Designing a minibinder against Mog1

How can a small protein grip a surface where greasy side chains lie among charged loops? Burying hydrocarbon is favorable, but a polar group stripped of water needs a new partner. This is the problem posed by the nuclear import protein Mog1 of Schizosaccharomyces pombe.

The target sequence is MVQLFGGALCADFPPKFLDASVLRQIPDNQEVFLQDSKENLTVIIELLEKIEKPFDGSVAAYHFNSIAFDNDASQRVIWRDKSLGEDDFEGMRSEKASGSSVQGCQRVLEKGKRNPESATNVAIFVNVITLIDFQTDIVISVNAPLPNTSSVPSSVENIPPSDQSIVRAALETIQRVTRSLVLVDKTVFA

The starting binder, 65 residues long, is MSNEEFVDALFEKAGIKTAEEYENNSGIKVDREVLDPDSPEFKELAAKLMEKYKDFVEEYERENQ

In silico complex, binder last:
């Protein structure tokens, strides 16, 4: 179990994730992990104030679109948008929690207009566990660069075979982290 | 390139926001514990990341010079 936010939360990660949060000062409400493997996955876990209506779509879609804005994405597609059941966040089952999940892709241009040919497609999976009693959205995102994908795929089935293993690793990663996440110290939200 | 310069380039290429950017936009100070760049722990972690991401970082720097 990996300790998060000083041990107030814990989750299980696939092997070879390195804690990037200890290398530089990053916001206190974030944890960042970089994968030391060929898939080059990034996991970000954020503690955010629960979003309130009105907004369009699901909670995870809201956060996916917020990430797209922060990335200055030139294109985005949501492949799947669903609610999470209790088996999807088993470690939080004892909490008053609800879950939201999006799987999609964003096209990100490096340094804006300096090198538009270096734009990459990134699979971005977002799981949100909302803790009603703490007015908190726990946002888990997995970023998976798709180096052999030349255009934003309209669906998972349209991803080139050479990138399919990256998408499978991203899915396994976000499912494992989300399913295993446990709240150890409720005062983290105070 | 120093270990610190490599880490900075890696964070920039990966789009990882730093506390400095957050503090500038929000006015809220961040005081979380990080490794001393001169520590063996920092050097070991940076070396693992450099082995994995060196080409990624060098390509990024070349494209943006």
């Amino acid at each position: 179990m990996v300790q998060l936010f000083g041990g107030a939360l814990c989750a299980d990660f696939p092997p070879k994730f390195l804690d990037a949060s200890v290398l530089r000062q990053i916001p206190d409400n974030q944890e960042v992990f970089l994968q030391d493997s060929k898939e080059n996955l990034t996991v970000i876990i954020e503690l955010l104030e629960k979003i309130e209506k009105p907004f369009d779509g699901s909670v995870a879609a809201y956060h996916f679109n917020s990430i797209a804005f922060d990335n200055d994405a030139s294109q985005r597609v949501i492949w799947r948008d669903k609610s999470l059941g209790e088996d999807d966040f088993e470690g939080m089952r004892s909490e008053k929690a609800s879950g939201s999940s999006v799987q999609g892709c964003q096209r990100v241009l490096e340094k804006g207009k300096r090198n538009p040919e270096s734009a990459t497609n990134v699979a971005i999976f977002v799981n949100v566990i909302t803790l009603i009693d703490f007015q908190t959205d726990i946002v888990i995102s997995v970023n998976a660069p798709l180096p052999n994908t030349s255009s934003v795929p309209s669906s998972v089935e349209n991803i080139p075979p050479s990138d399919q293993s990256i998408v499978r690793a991203a899915l396994e990663t976000i499912q494992r982290v989300t399913r295993s996440l446990v709240l150890v110290d409720k005062t983290v939200f105070a | 390139m120093s270990n610190e310069e490599f880490v900075d380039a890696l964070f920039e290429k990966a789009g990882i926001k730093t506390a400095e950017e957050y503090e500038n936009n929000s006015g809220i100070k961040v005081d979380r514990e990080v490794l001393d760049p001169d520590s063996p722990e920092f050097k070991e972690l940076a070396a693992k990341l450099m082995e994995k991401y060196k080409d990624f970082v060098e390509e990024y720097e070349r494209e943006n010079q």

Binding has not been measured; every structure and outcome here is computed. Each design modifies the baseline, the best binder so far. At first this is the starting binder, which cannot be placed reliably on Mog1.

What does changing phenylalanine 56 to tryptophan, in the binder's second helix, do? It is predicted to make no difference. Even with the larger ring, the binder has no dependable position, and the baseline stays.

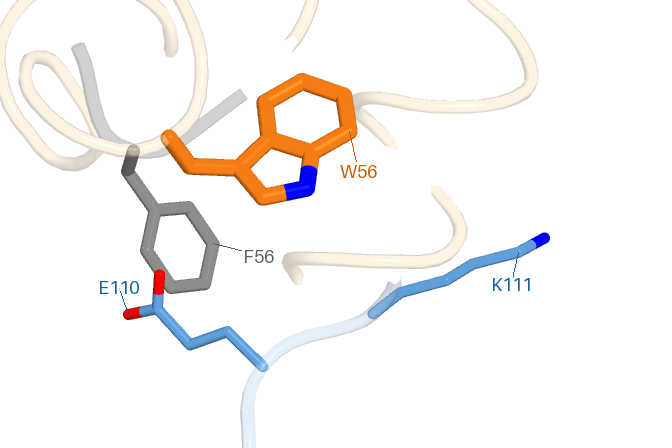
Phenylalanine 56 to tryptophan, overlaid, with the old side chain gray, the new orange, and the target's Glu110 and Lys111 blue. In every panel, a dashed line is a polar contact in that particular model; the text follows the consensus of the predictions, so the two can differ.

What about lysine 13 to tyrosine in the first helix, with lysine 52 to alanine in the second? The pair is not expected to help and is dropped. Removing these positive charges leaves the placement uncertain.

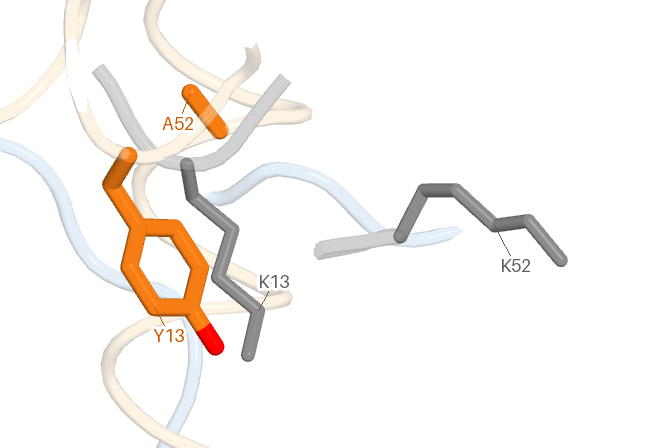
Lysine 13 to tyrosine and lysine 52 to alanine, overlaid, with no target residue nearby.

Does a loop substitution, lysine 17 to proline, matter? No benefit is predicted. Proline restricts the backbone, but no clear interface emerges, so lysine stays.

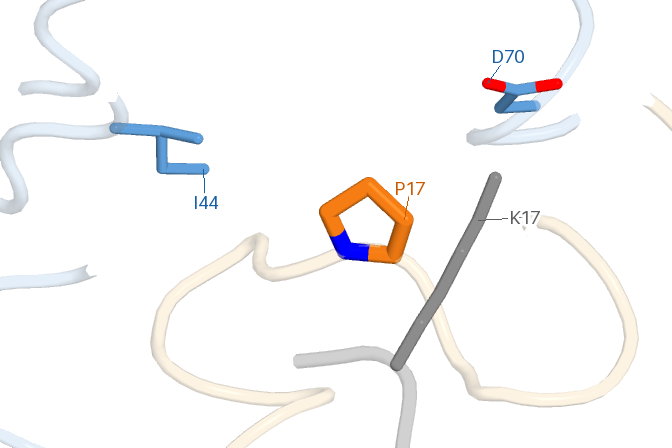
Lysine 17 to proline, with the target's Ile44 and Asp70.

How does glycine 15 to asparagine, in a loop, fare with lysine 52 to leucine? This design is expected to be no stronger a binder. Its docking remains unresolved, and it is set aside.

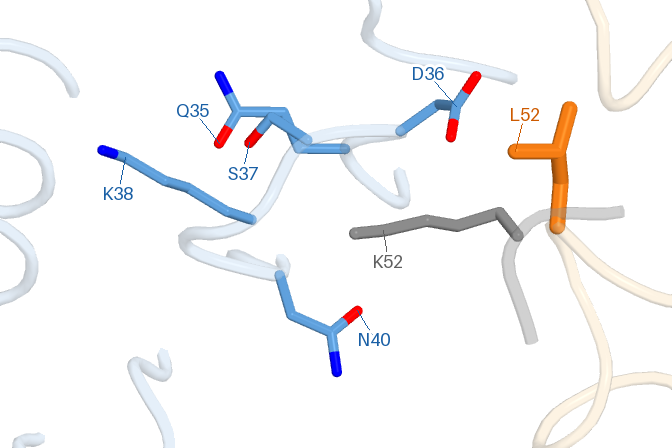
Lysine 52 to leucine, with the target's Asp36, Ser37 and Asn40.

What of alanine 19 to valine and arginine 32 to glycine, both in loops? They are expected neither to help nor to hurt. There are still no trustworthy contacts, and the baseline stands.

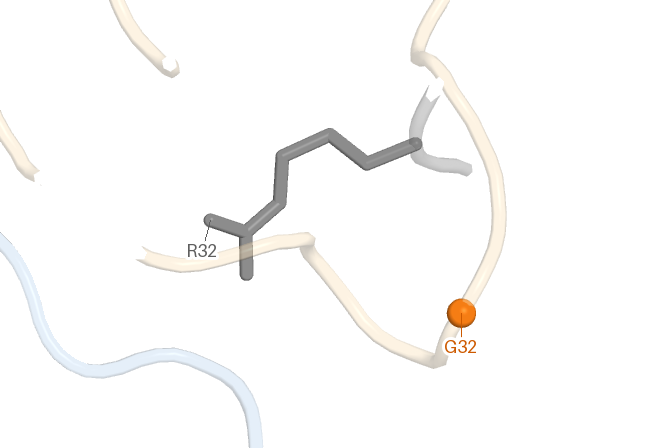
Arginine 32 to glycine, overlaid, with no target residue in range.

What if phenylalanine 42 to tyrosine accompanies phenylalanine 56 to tryptophan in the second helix? The pair is predicted to be helpful and becomes the baseline. The binder now has a defined position, with Tyr42 against the target's Leu23 and Trp56 grazing the target's Glu110. Tryptophan alone changes nothing, so tyrosine seems to contribute, perhaps jointly with it, though the contacts do not show why.

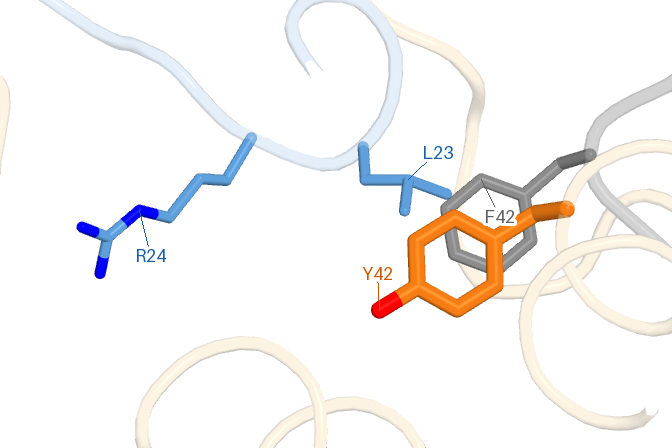
Phenylalanine 42 to tyrosine, with the target's Leu23 and Arg24.

What follows from alanine 19 to serine and tyrosine 22 to glycine, both loop substitutions? They are predicted to be harmless, but bring no gain and are not kept. Position 19 trades a backbone hydrogen bond with the target's Gln25, and packing on Gln25 and Ile26, for contact with Pro27, which position 22 releases. The binder shifts, and the exchanges may cancel.

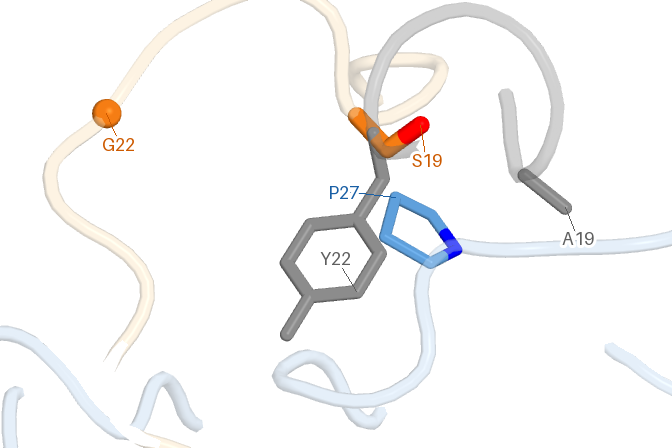
Alanine 19 to serine and tyrosine 22 to glycine, overlaid, with the target's Pro27.

How do lysine 17 to proline, asparagine 24 to glycine and leucine 45 to isoleucine combine? Little change is expected, so the baseline holds. Pro17 rests on the target's Pro27, which lysine only brushes, and its backbone hydrogen-bonds to the target's Arg24. In the second helix, position 45 keeps the target's Leu23 but loses Leu18. Loop position 24 makes no lasting contact either way.

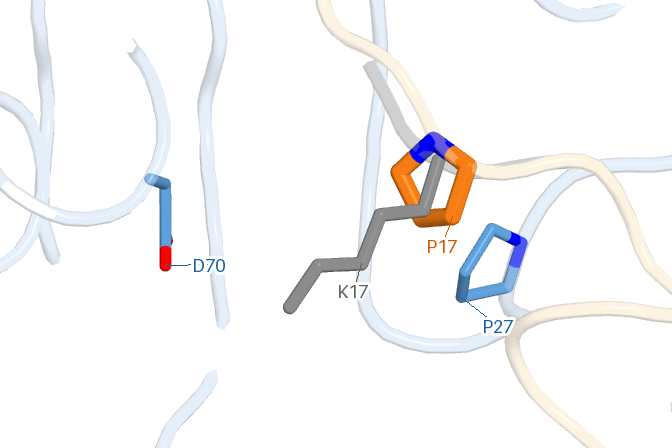
Lysine 17 to proline, with the target's Pro27 and Asp70.

What happens with tyrosine 42 to phenylalanine, leucine 45 to valine and tryptophan 56 to phenylalanine? The set is predicted to be neutral and is not adopted. The binder moves, but Phe42 still meets the target's Leu23, Val45 adds the target's Val22 to Leu18 and Leu23, and Phe56 lies against the target's Glu110. In this setting, neither the tyrosine hydroxyl nor the larger ring appears essential.

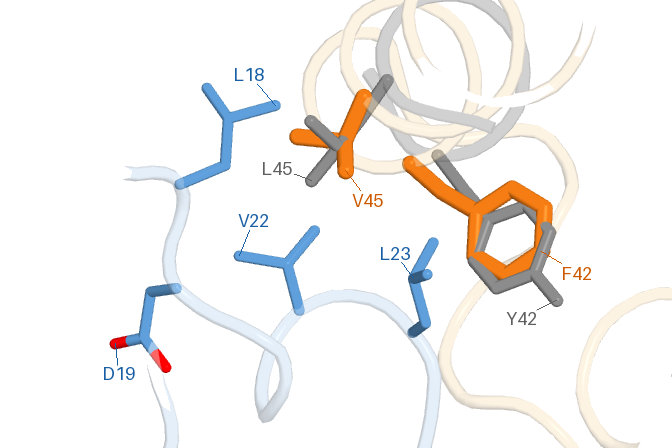
Leucine 45 to valine and tyrosine 42 to phenylalanine, with the target's Leu18, Val22 and Leu23.

And tyrosine 22 to arginine, aspartate 31 to glutamate and lysine 52 to alanine? This design is expected to be a much stronger binder and becomes the baseline. Position 22 leaves the target's Pro27 for salt bridges with Glu46 and Asp70, natural partners for arginine. Ala52 stays against the target's Asp36 and Ser37, with a backbone hydrogen bond to Asn40 replacing lysine's side-chain bonds. Loop position 31 loses its faint contacts, while the binder's Ile28 gains the target's Asn29 and Leu47. No single substitution can take the credit.

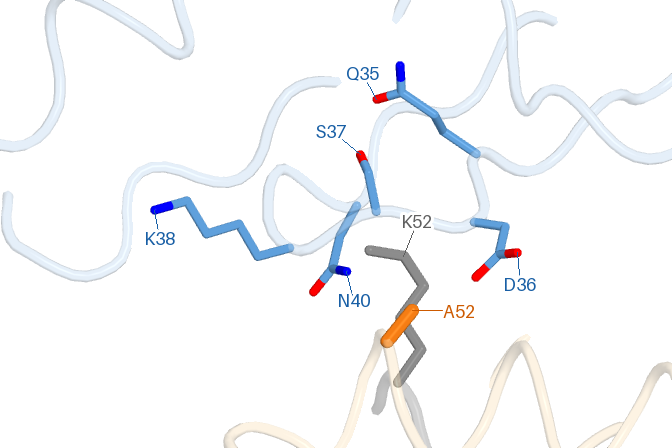
Lysine 52 to alanine, with the target's Asp36, Ser37 and Asn40.

What does alanine 14 to leucine do alongside arginine 22 to tyrosine? Together they are expected to help, and both are carried forward. The binder shifts, and position 14, in the first helix, exchanges the target's Thr42 and Asn143 for Leu34, a good hydrophobic match. Tyr22 returns to the target's Pro27, so arginine's salt bridges appear dispensable.

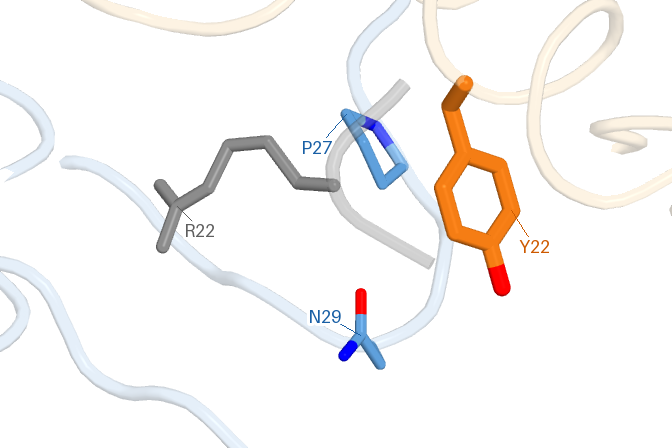
Arginine 22 to tyrosine, overlaid, with the target's Pro27 and Asn29.

How does the first helix respond to leucine 10 to tryptophan? The substitution is predicted to be very harmful and is rejected. Leu10 only skims the target's Leu34, yet with tryptophan the binder can no longer be placed reliably. The bulky ring may crowd the interface or disturb the binder's own fold.

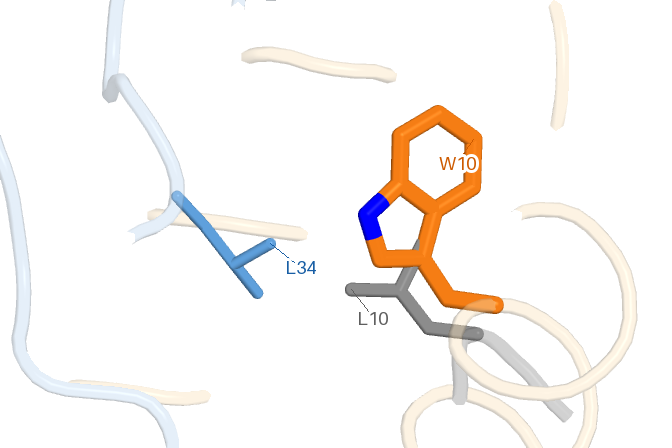
Leucine 10 to tryptophan, with the target's Leu34.

What is the effect of alanine 19 to glutamate? A stronger binder is expected, and it becomes the baseline. Position 19 leaves the target's Gln25 to lie on Pro27 and hydrogen-bond to the backbone of Asp28. The binder's Tyr22 also gains a hydrogen bond to the target's Glu46. These gains plausibly outweigh repulsion between the glutamate and Asp28.

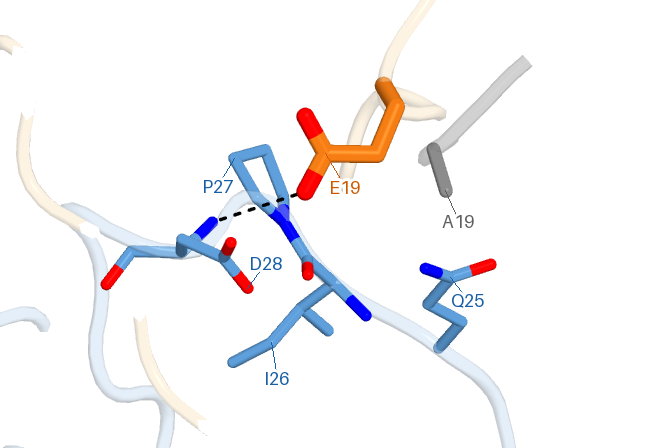
Alanine 19 to glutamate, with the target's Gln25 through Asp28.

Now what about tyrosine 22 to arginine with alanine 52 to serine? The pair is expected to hurt and is dropped. Arg22 gives up the target's Pro27 and Asn29 for salt bridges with Glu46 and Asp70. Ser52 adds hydrogen bonds to the target's Ser37 and Asn40 but loses alanine's packing, and the binder's Glu19 loses its contacts. The new polar bonds may not repay these losses, though either substitution could be responsible.

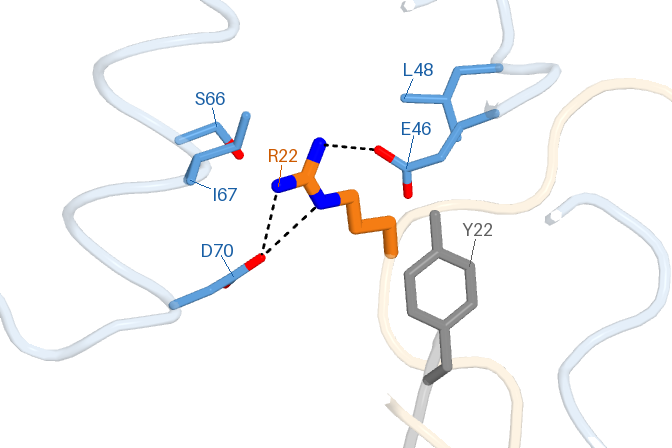
Tyrosine 22 to arginine, overlaid, with the target's Glu46, Leu48, Ile67 and Asp70.

How do phenylalanine 11 to leucine and leucine 49 to tryptophan, one in each helix, fare? The design is expected to be a far weaker binder and is discarded. Position 11 keeps the target's Arg24 but loses Ala20, while Trp49 reaches the target's Ala20 and Leu23 as well as Leu18 and Leu34. Salt bridges from the binder's Asp8 and Lys13 to the target's Arg24 and Glu110 disappear. Redistributing bulk may unseat the first helix.

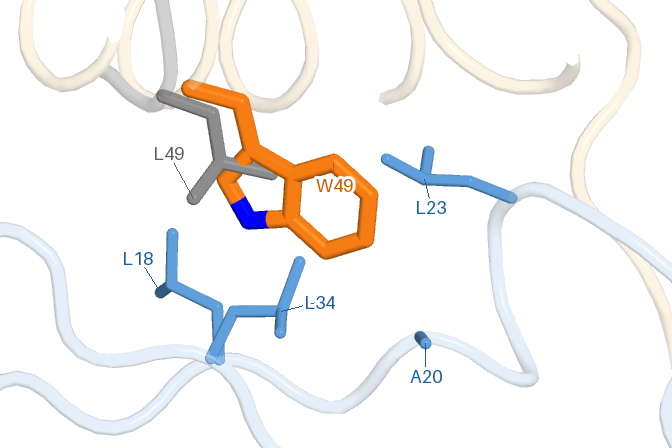
Leucine 49 to tryptophan, with the target's Leu18, Ala20, Leu23 and Leu34.

Does lysine 29 to asparagine, in a loop, change anything? It is predicted to be slightly harmful, so lysine stays. Both residues merely graze the target's Asp28, which explains little. The cost may be indirect, since the binder's Arg32 loses its salt bridge to Asp28, and its Glu19 and Trp56 lose packing.

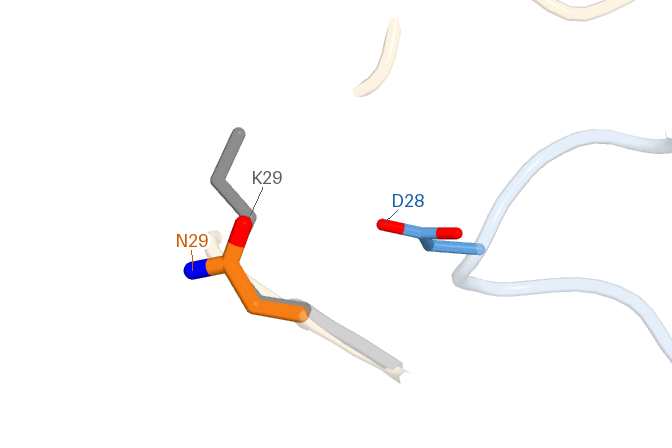
Lysine 29 to asparagine, with the target's Asp28.

What comes of asparagine 24 to aspartate, tyrosine 42 to phenylalanine and leucine 45 to valine? They are predicted to be harmless but no improvement, and the baseline remains. Position 24 moves from packing and hydrogen bonding with the target's Asn29 to touching Pro27 and bonding to the backbone of Asp28 and Asn29, near Asp28's like charge. The binder's Glu19 loses similar contacts, so one acid may be replacing another. Phe42 and Val45 keep the target's Leu23, though valine misses Leu18.

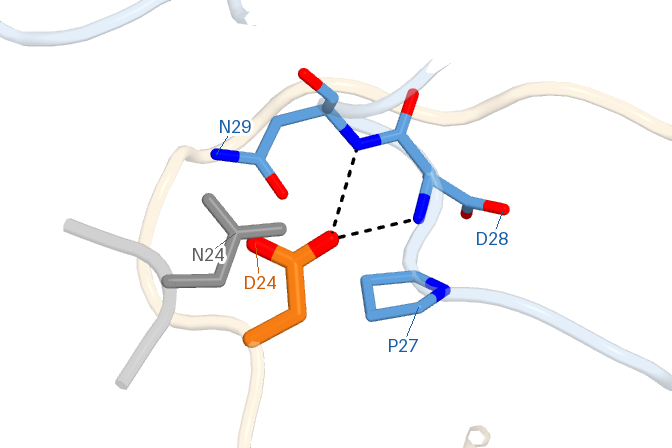
Asparagine 24 to aspartate, with the target's Pro27, Asp28 and Asn29.

The best design therefore carries Leu14, Glu19, Glu31, Tyr42, Ala52 and Trp56. It has a confidently modelled interface and is expected to be a far stronger binder than the start.

Its sequence is MSNEEFVDALFEKLGIKTEEEYENNSGIKVEREVLDPDSPEYKELAAKLMEAYKDWVEEYERENQ

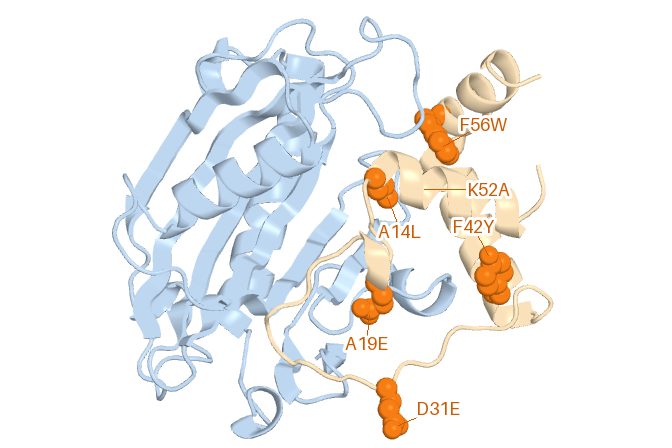
The whole final complex, with the target pale blue, the binder pale orange and the substituted side chains as orange spheres.

What does Mog1 want from a binder? The predictions favor hydrophobic cover for its Leu18, Ala20, Leu23 and Leu34, supplied by the binder's Phe11, Leu14 and Leu49, an aromatic ring at 42 and an aliphatic side chain at 45. Small Ala52 fits against the target's Asp36 and Ser37, and an aromatic ring at 56 meets the target's Glu110.

Along the target's loop from Pro27 to Asn29, they favor packing mixed with hydrogen bonds, from the binder's Glu19, Tyr22, Asn24, Ile28 and Arg32. Complementary charges complete the modelled interface: the binder's Asp8, Lys13 and Arg32 pair with the target's Arg24, Glu110 and Asp28 respectively, and the binder's Glu59 and Glu63 with the target's Lys113.

The predictions strongly disfavor tryptophan at binder position 10, and leucine at 11 combined with tryptophan at 49. They also disfavor arginine at 22 combined with serine at 52 and, slightly, asparagine at 29. A new contact is best judged together with what the rest of the interface gives up.